The target is CoA pyrophosphatase from Gammaproteobacteria.

Target sequence: MTMTDWEARLRRALADTSEQPPRPMARLELPLNMDKLLLTPALMKSLRPAAVLAPVIRRPGGLTLMFTVRADHLRSHKGQISFPGGRRDEGDASSAANALREAEEEVALPPASVEVIGYLDDYPTMTRYLVTPVVGIVSGEPPIHPCEDEVAEIFEVPLDYVLDLKNFERKLLSNEGLNVPFFEVNWGRHRIWGATAGMLWNFANKVAAV

Starting minibinder sequence: DLEEILEFIFSEFADDDDDKGKFNTDDIAYLMKIFYGANSEFLDFLLKLLAKANSNDTITFEEFFEAFREYLR

Predicted starting complex, target first:
């Protein structure tokens, strides 16, 4: 599939997506009560809004998806792999504005280089965030780089690899009656899991459906 | 492995605006709702942690991890 064919497919997969309510919720393989709990309006109101940017980068060799590795001074979760993003603040007019602001702060990605093409389903985290993933195509090969204080590293994975359902591993963490299912995608030394892999699973399924 | 479960729970997007890696009693109560009905020591730990906390208290993820390790001993 060519880069032009991939972009057309992404646009078809996301054509009817919008950040406007009502927002669809990602189907998650989570501990027993997450899907039941998400049906209550009171619980949904308790979640803190956040956004991430899934930046699809045009490169000479094809489309890639960019990820960050969090800085080591985050003592509990060194080296966490995620999309650029963060909590919505009062100045953010939209989820897209939130995601673009965070991406500029974290990896120096100019907002003007990003075309927002759609949205993945909202992802409720175990840390009480409701994350809206914003998908954007990045043009002009901007000189992105990690912010010293927040991001230790950035890396890119071929889009056709990270959106291939066959590259997702279904895993289970178990300890004394506590069972936590999750997805994992591995690219070289990079282990993509947790919320990020869950968002990728949703993305890959939307693309596969078209 | 206990530490890997906790890493998974906190690998999901965390609030780091003011005090990185902190969460409050509402975050603990949310975890309890997620794991309600799971017959696990983790739920019992969360109940005990919440019973000690004041409504405005925060703890770091490292303090949480150490408290849970001690609870399991």
């Amino acid at each position: 599939m060519t880069m032009t064919d991939w972009e057309a497919r992404l646009r078809r997969a996301l054509a009817d997506t919008s950040e406007q309510p009502p927002r669809p919720m990602a189907r998650l393989e989570l501990p027993l009560n997450m899907d039941k709990l998400l049906l209550t309006p009171a619980l949904m109101k308790s979640l803190r809004p956040a956004a991430v940017l899934a930046p699809v980068i045009r490169r000479p060799g094809g489309l890639t998806l960019m990820f960050t590795v969090r800085a080591d001074h985050l003592r509990s979760h060194k080296g966490q792999i995620s999309f650029p993003g963060g909590r919505r603040d009062e100045g953010d007019a939209s989820s897209a504005a939130n995601a673009l602001r965070e991406a500029e702060e974290e990896v120096a990605l100019p907002p003007a280089s990003v075309e927002v093409i759609g949205y993945l389903d909202d992802y409720p985290t175990m840390t009480r965030y409701l994350v809206t993933p914003v998908v954007g195509i990045v043009s002009g090969e901007p000189p992105i780089h990690p912010c010293e204080d927040e991001v230790a590293e950035i890396f890119e994975v071929p889009l056709d690899y990270v959106l291939d359902l066959k590259n997702f591993e279904r895993k289970l963490l178990s300890n004394e009656g506590l069972n936590v299912p999750f997805f994992e995608v591995n690219w070289g030394r990079h282990r993509i899991w947790g919320a990020t892999a869950g968002m990728l699973w949703n993305f890959a399924n939307k693309v596969a459906a078209v | 492995d206990l530490e890997e479960i906790l890493e998974f729970i906190f690998s999901e997007f965390a609030d780091d605006d003011d005090d990185k890696g902190k969460f409050n009693t509402d975050d603990i109560a949310y975890l309890m709702k997620i794991f309600y009905g799971a017959n696990s020591e983790f739920l019992d730990f969360l109940l005990k942690l919440l019973a000690k906390a004041n409504s405005n208290d925060t703890i770091t993820f490292e303090e949480f991890f150490e408290a849970f390790r001690e609870y399991l001993r």

Every structure and binding effect here is a computed estimate, and none has been measured.

Q: Does mutating the binder with Asp27→Tyr/Leu31→His/Ile34→Phe damage binding?

A: It does; predicted binding suffers badly. In the binder's second helix, Asp27 forms salt bridges with target Arg48 and Arg128, while Leu31 and Ile34 lean on target Met126. The variant cannot be placed reliably, perhaps because it loses that charge pairing and reshapes a hydrophobic face. The starting design remains the current lead.

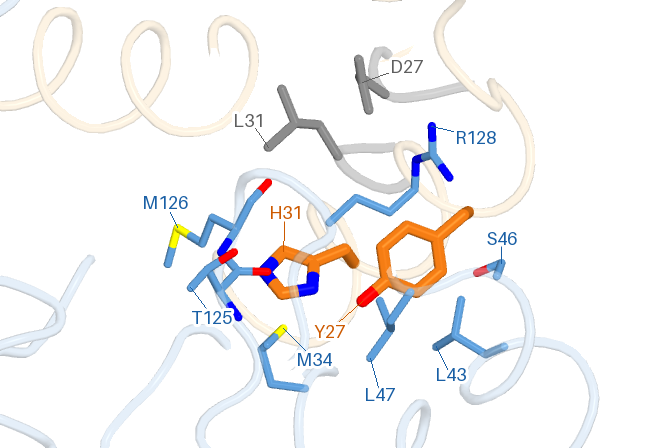
Asp27→Tyr/Leu31→His laid onto the earlier pose near target Met126 and Arg128, with old side chains gray, new ones orange and target residues blue. The close-ups each come from a single predicted structure, whose polar contacts are dashed; only those that persist from model to model count as bonds in the text.

Q: How would you describe the impact of Asp15→Glu/Tyr30→Leu/Phe61→Lys?

A: Strongly negative, the prediction says, with no dependable pose. Binder Tyr30 lies against target Leu43, Leu47, Met126 and Arg128 and hydrogen-bonds to the Thr125 backbone. Leucine is shorter and has no hydroxyl, which may matter most, since the other two positions hardly engage the target.

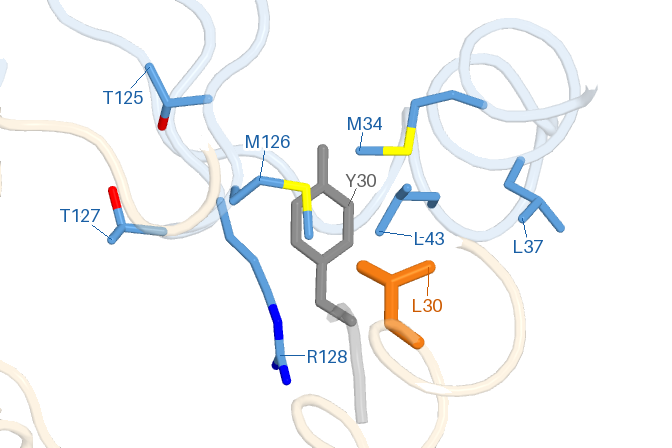
Tyr30→Leu beside target Leu43, Thr125, Met126 and Arg128.

Q: How does Phe13→Lys alter recognition of the target?

A: Predicted recognition is essentially unchanged. Phe13, in the binder's first helix, only grazes target Arg70 and Thr127, and lysine likewise grazes Gln80 and Thr127. So loose a contact seems to tolerate a charge. The current lead stays.

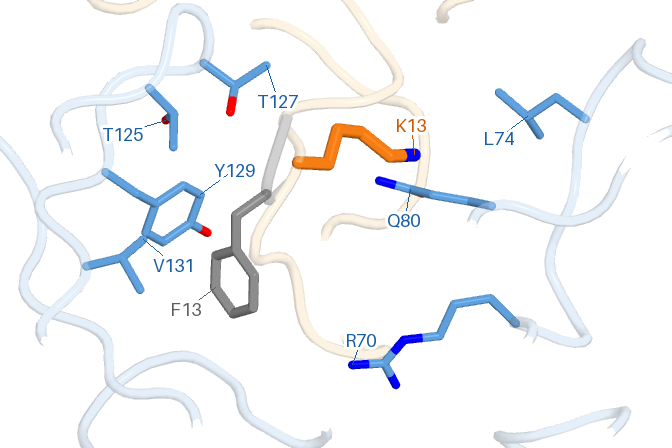
Phe13→Lys near target Arg70, Gln80 and Thr127.

Q: Would Phe13→His/Ala14→Lys/Asp27→Trp bind better or worse than the current lead?

A: Far worse, by prediction, and its placement is uncertain. Binder positions 13 and 14 have little target contact to lose, but tryptophan cannot replace Asp27's salt bridges. That loss is a plausible cause, though the new lysine could also be unwelcome near target Tyr129.

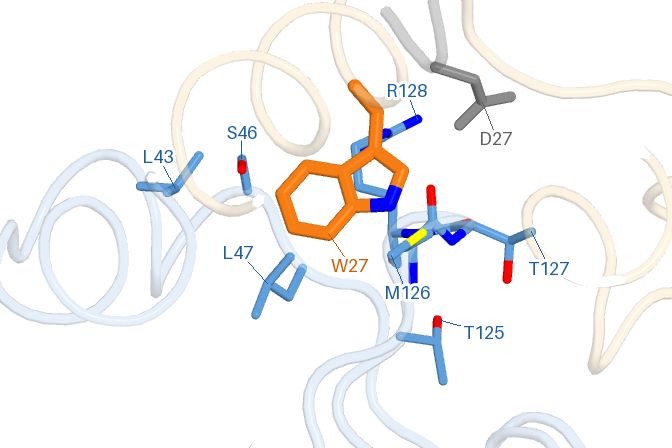
Asp27→Trp laid onto the earlier pose near target Leu47 and Arg128.

Q: What is the net effect of Glu7→Leu/Ile9→Met/Phe42→Trp?

A: A net loss in predicted binding. Binder residue 7 trades target His77 and Trp193 for Ser76, Met9 keeps the contact with target Met126, and Trp42, in the third helix, loses target Leu178. Weaker packing at positions 7 and 42 may explain it.

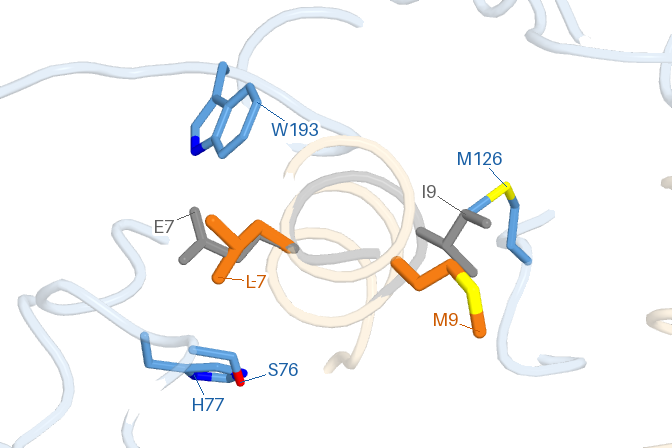
Glu7→Leu/Ile9→Met among target Ser76, His77, Met126 and Trp193.

Q: Does Asp1→Gly/Phe10→Tyr/Ala14→Ile damage binding?

A: It doesn't; predicted binding improves. Binder residue 1 stays peripheral, and residue 10 still meets target His77. Where Ala14 merely brushed target Tyr129, isoleucine reaches Ala50, Gly86, Tyr129 and Val131. Covering this largely nonpolar strand surface probably helps, though the mutation is not tested alone. This variant becomes the current lead.

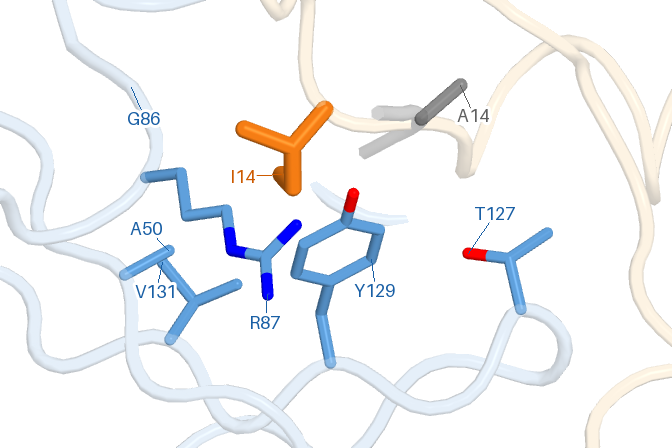
Ala14→Ile beside target Ala50, Gly86, Tyr129 and Val131.

Q: How would you describe the impact of Leu2→Tyr/Asp15→Met/Asp16→Val?

A: Positive, according to the prediction. Binder Tyr2 adds a hydrogen bond to target Asn175 and contact with Leu178. Residue 15 gives up a salt bridge with target Arg70 and, as methionine, settles against Val52, Ser82, Ala195 and Met199. Val16, where aspartate touched target Arg87, takes over Ala50 and Gly86 from Ile14, meets Tyr129 and pairs backbones with Arg87. This region appears to prefer hydrophobic side chains to acids. All three mutations pass into the current lead.

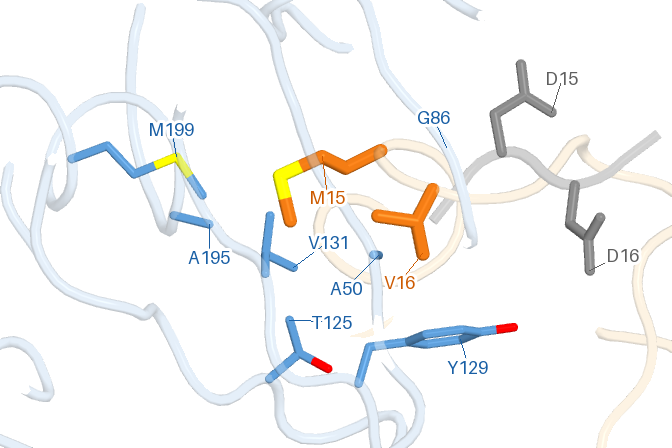
Asp15→Met/Asp16→Val near target Ala50, Tyr129, Ala195 and Met199, with the old binder laid onto the new pose.

Q: How does Glu4→Gly/Tyr10→Arg/Leu31→Pro alter recognition?

A: Predicted recognition worsens sharply, and the binder shifts. Gly4 nearly loses target Leu173, and Arg10 gives up tyrosine's hydrogen bond to target Asp72 and its snug fit with Leu74, His77 and Gln80. Pro31 still touches target Met126, but proline and glycine both tend to destabilize helices, which may contribute.

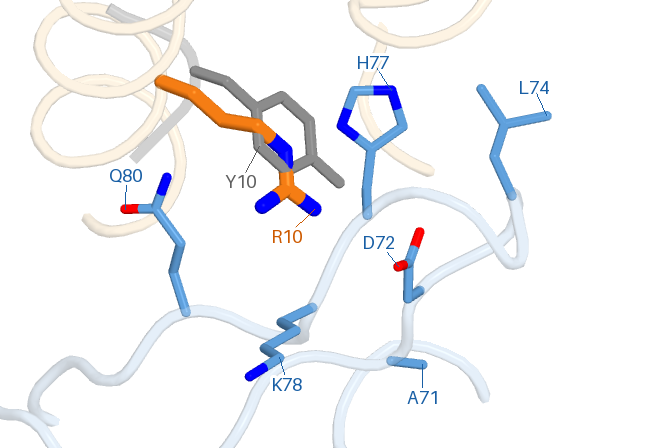
Tyr10→Arg near target Asp72, Leu74, His77 and Gln80.

Q: Would Glu12→Lys/Asp26→Pro/Tyr30→Lys bind better or worse than the current lead?

A: Much worse, in a prediction that yields no trustworthy pose. Binder Glu12 hydrogen-bonds to target Tyr123 and the Met126 backbone, and lysine reverses its charge. Lys30 replaces a well-seated ring with a positive charge near target Arg128. Asp26 has little contact, but proline could disturb its helix. Any of these may be responsible.

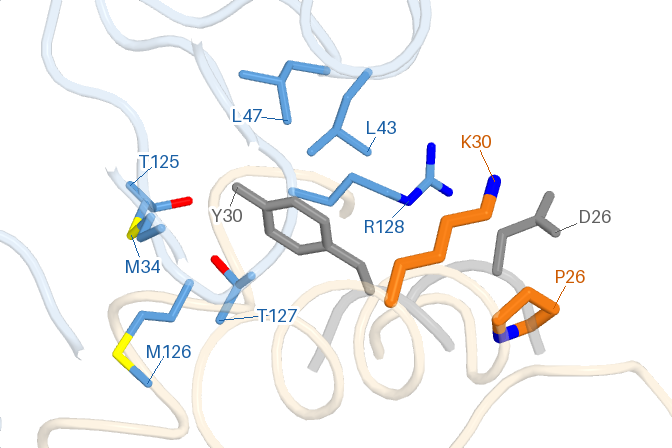
Tyr30→Lys/Asp26→Pro laid onto the earlier pose near target Leu47, Met126 and Arg128.

Q: What is the net effect of Ser11→Ala?

A: No net effect is predicted. Both small side chains rest against target Gln80, so the serine hydroxyl seems dispensable. The current lead keeps Ser11.

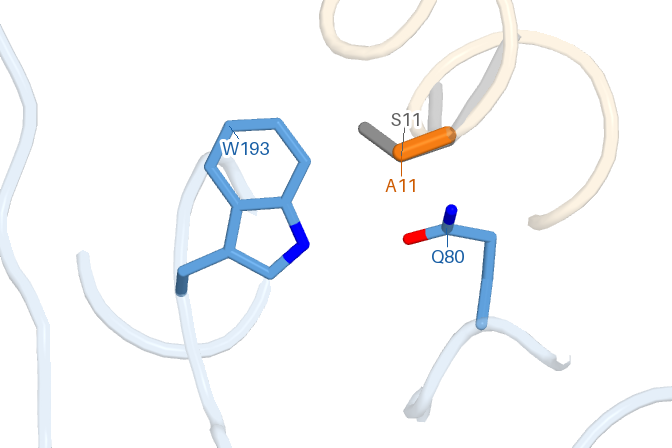
Ser11→Ala beside target Gln80 and Trp193.

Q: Does Ile9→Val/Val16→Tyr/Asp27→Asn damage binding?

A: It does; predicted binding drops steeply. Val9 retains target Met126. Tyr16 reaches target Val52, Thr125 and Val131 but loses the backbone pairing with Arg87, while binder Met15 leaves target Ala195. Asn27 resembles aspartate in shape but is neutral, and the salt bridges with target Arg48 and Arg128 vanish. Lost charge and crowding at position 16 are both plausible causes.

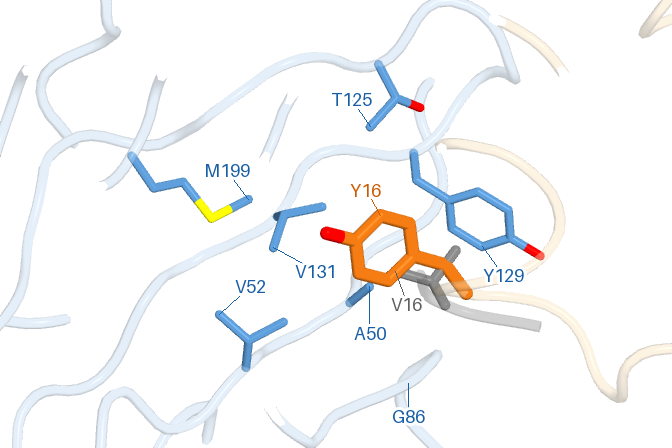
Val16→Tyr among target Ala50, Val52, Tyr129 and Val131.

Q: How would you describe the impact of Tyr10→Phe?

A: Positive, the prediction indicates. Restoring the starting residue removes a hydrogen bond to target Asp72 and contacts with Leu74 and His77, leaving Gln80. Elsewhere, binder Tyr2 gains target Glu176 and binder Phe35 gains target Val180. The local contacts do not explain the improvement. The variant becomes the current lead.

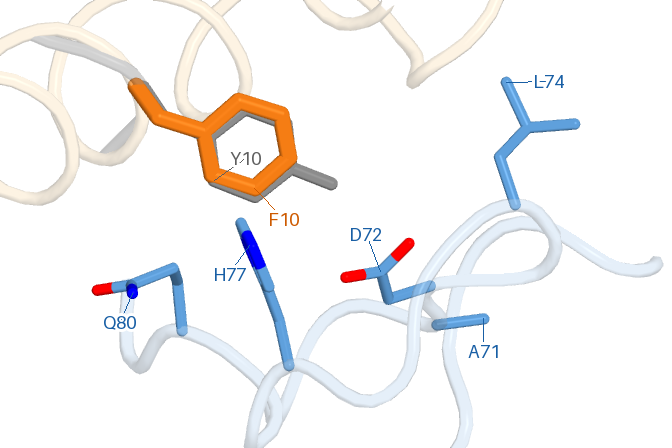
Tyr10→Phe near target Asp72, Leu74, His77 and Gln80.

Q: How does Phe8→Met/Ser11→Ala/Phe65→Lys alter recognition?

A: Predicted recognition worsens. Binder Phe8 sits among target Met126, Leu173, Val180, Phe182, Trp193 and Gly194; methionine misses Gly194 and may fill this hydrophobic pocket less well. Ala11 loses target Trp193, and Lys65, in the fourth helix, loses target Arg75. Ser11→Ala was harmless alone in an earlier design, so the lost rings are likelier causes.

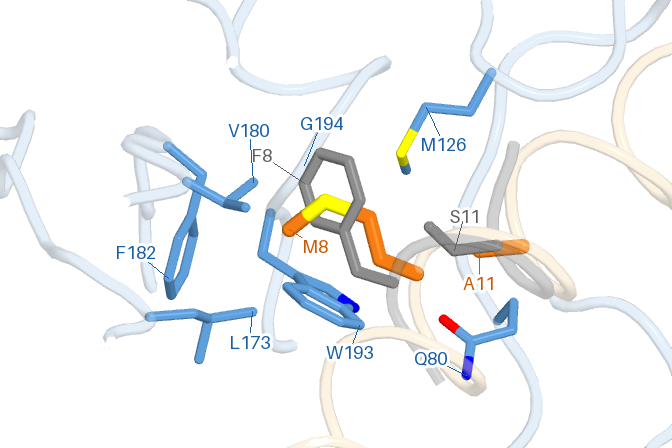
Phe8→Met/Ser11→Ala among target Gln80, Met126, Phe182 and Trp193.

Q: Would Phe13→Ser/Asp19→Tyr/Ser40→Ile bind better or worse than the current lead?

A: Far worse, as modelled. Binder Phe13 now rests on target Thr127, which serine scarcely reaches. In the binder's loops, Tyr19 loses aspartate's hydrogen bond to the target His73 backbone and its contact with Leu74, while Ile40 leaves target Glu176 and Leu178. These losses seemingly outweigh any relief from removing a negative charge near target Asp72.

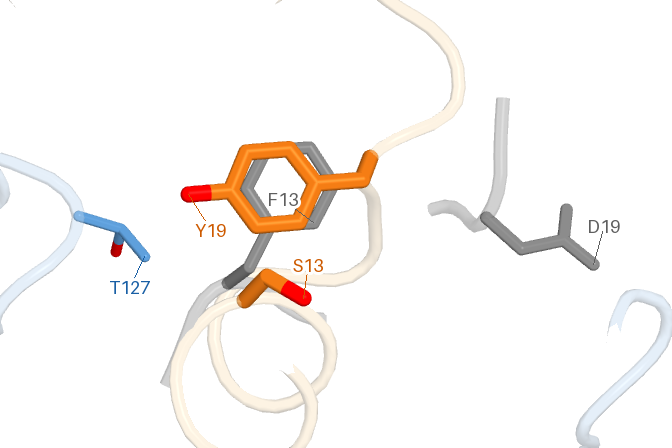
Asp19→Tyr/Phe13→Ser with target Thr127, the old binder laid onto the new pose.

Q: What is the net effect of Phe10→Tyr/Thr25→Ala/Tyr30→Phe?

A: A net loss is predicted. Tyr10 regains target Leu74 and His77 but undoes an earlier improvement, and binder residue 25 has no lasting target contact either way. Phe30 keeps the ring contacts with target Leu47, Met126 and Arg128 but cannot hydrogen-bond to the Thr125 backbone. Position 10, position 30 or both could account for the loss.

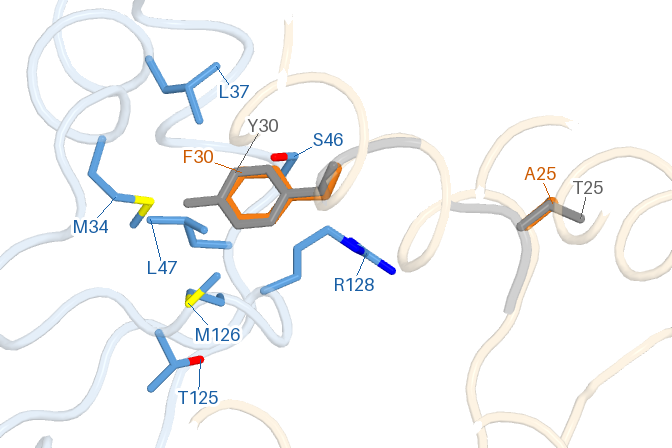
Tyr30→Phe/Thr25→Ala near target Leu47, Thr125, Met126 and Arg128.

The best design overall is the Tyr10→Phe variant, which differs from the start by Asp1→Gly/Leu2→Tyr/Ala14→Ile/Asp15→Met/Asp16→Val. It is predicted to bind far better, with a confidently modelled interface.

Final sequence: GYEEILEFIFSEFIMVDDDKGKFNTDDIAYLMKIFYGANSEFLDFLLKLLAKANSNDTITFEEFFEAFREYLR

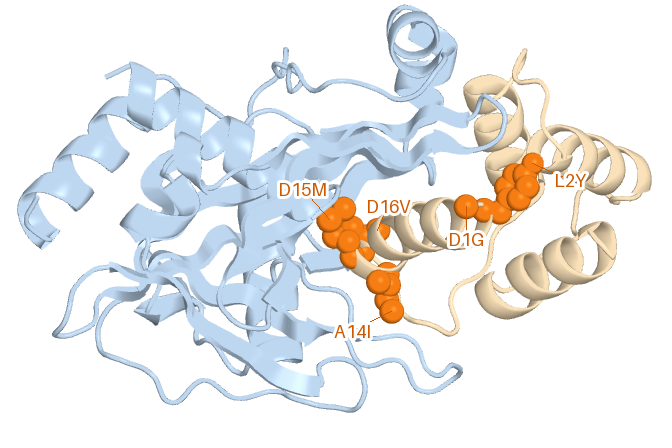
The final complex, with the target pale blue, the binder pale orange and side chains that differ from the start as orange spheres.

Q: What does this target want from a binder?

A: The predictions favor an interface carried mainly by the binder's first two helices. The first offers Phe8 to the target's pocket around Phe182 and Trp193, and Glu12 to Tyr123 and the Met126 backbone. They favor hydrophobic residues at binder positions 14 to 16, with methionine reaching target Met199 and a compact valine by Ala50 and Tyr129, along with tyrosine at position 2 and phenylalanine over tyrosine at 10. In the second helix, they favor an acid at 27 facing target Arg48 and Arg128, tyrosine at 30, and aliphatic residues at 31 and 34 against target Met126.

Alanine at 11 and lysine at 13 each appear tolerated. The predictions argue against neutralizing Asp27, reversing Glu12's charge, replacing Phe8 or Tyr30, enlarging Val16, putting proline in the second helix, or swapping loop residues Asp19 and Ser40 for bulkier ones. Those cautions all come from combined mutations, so each one's share remains uncertain.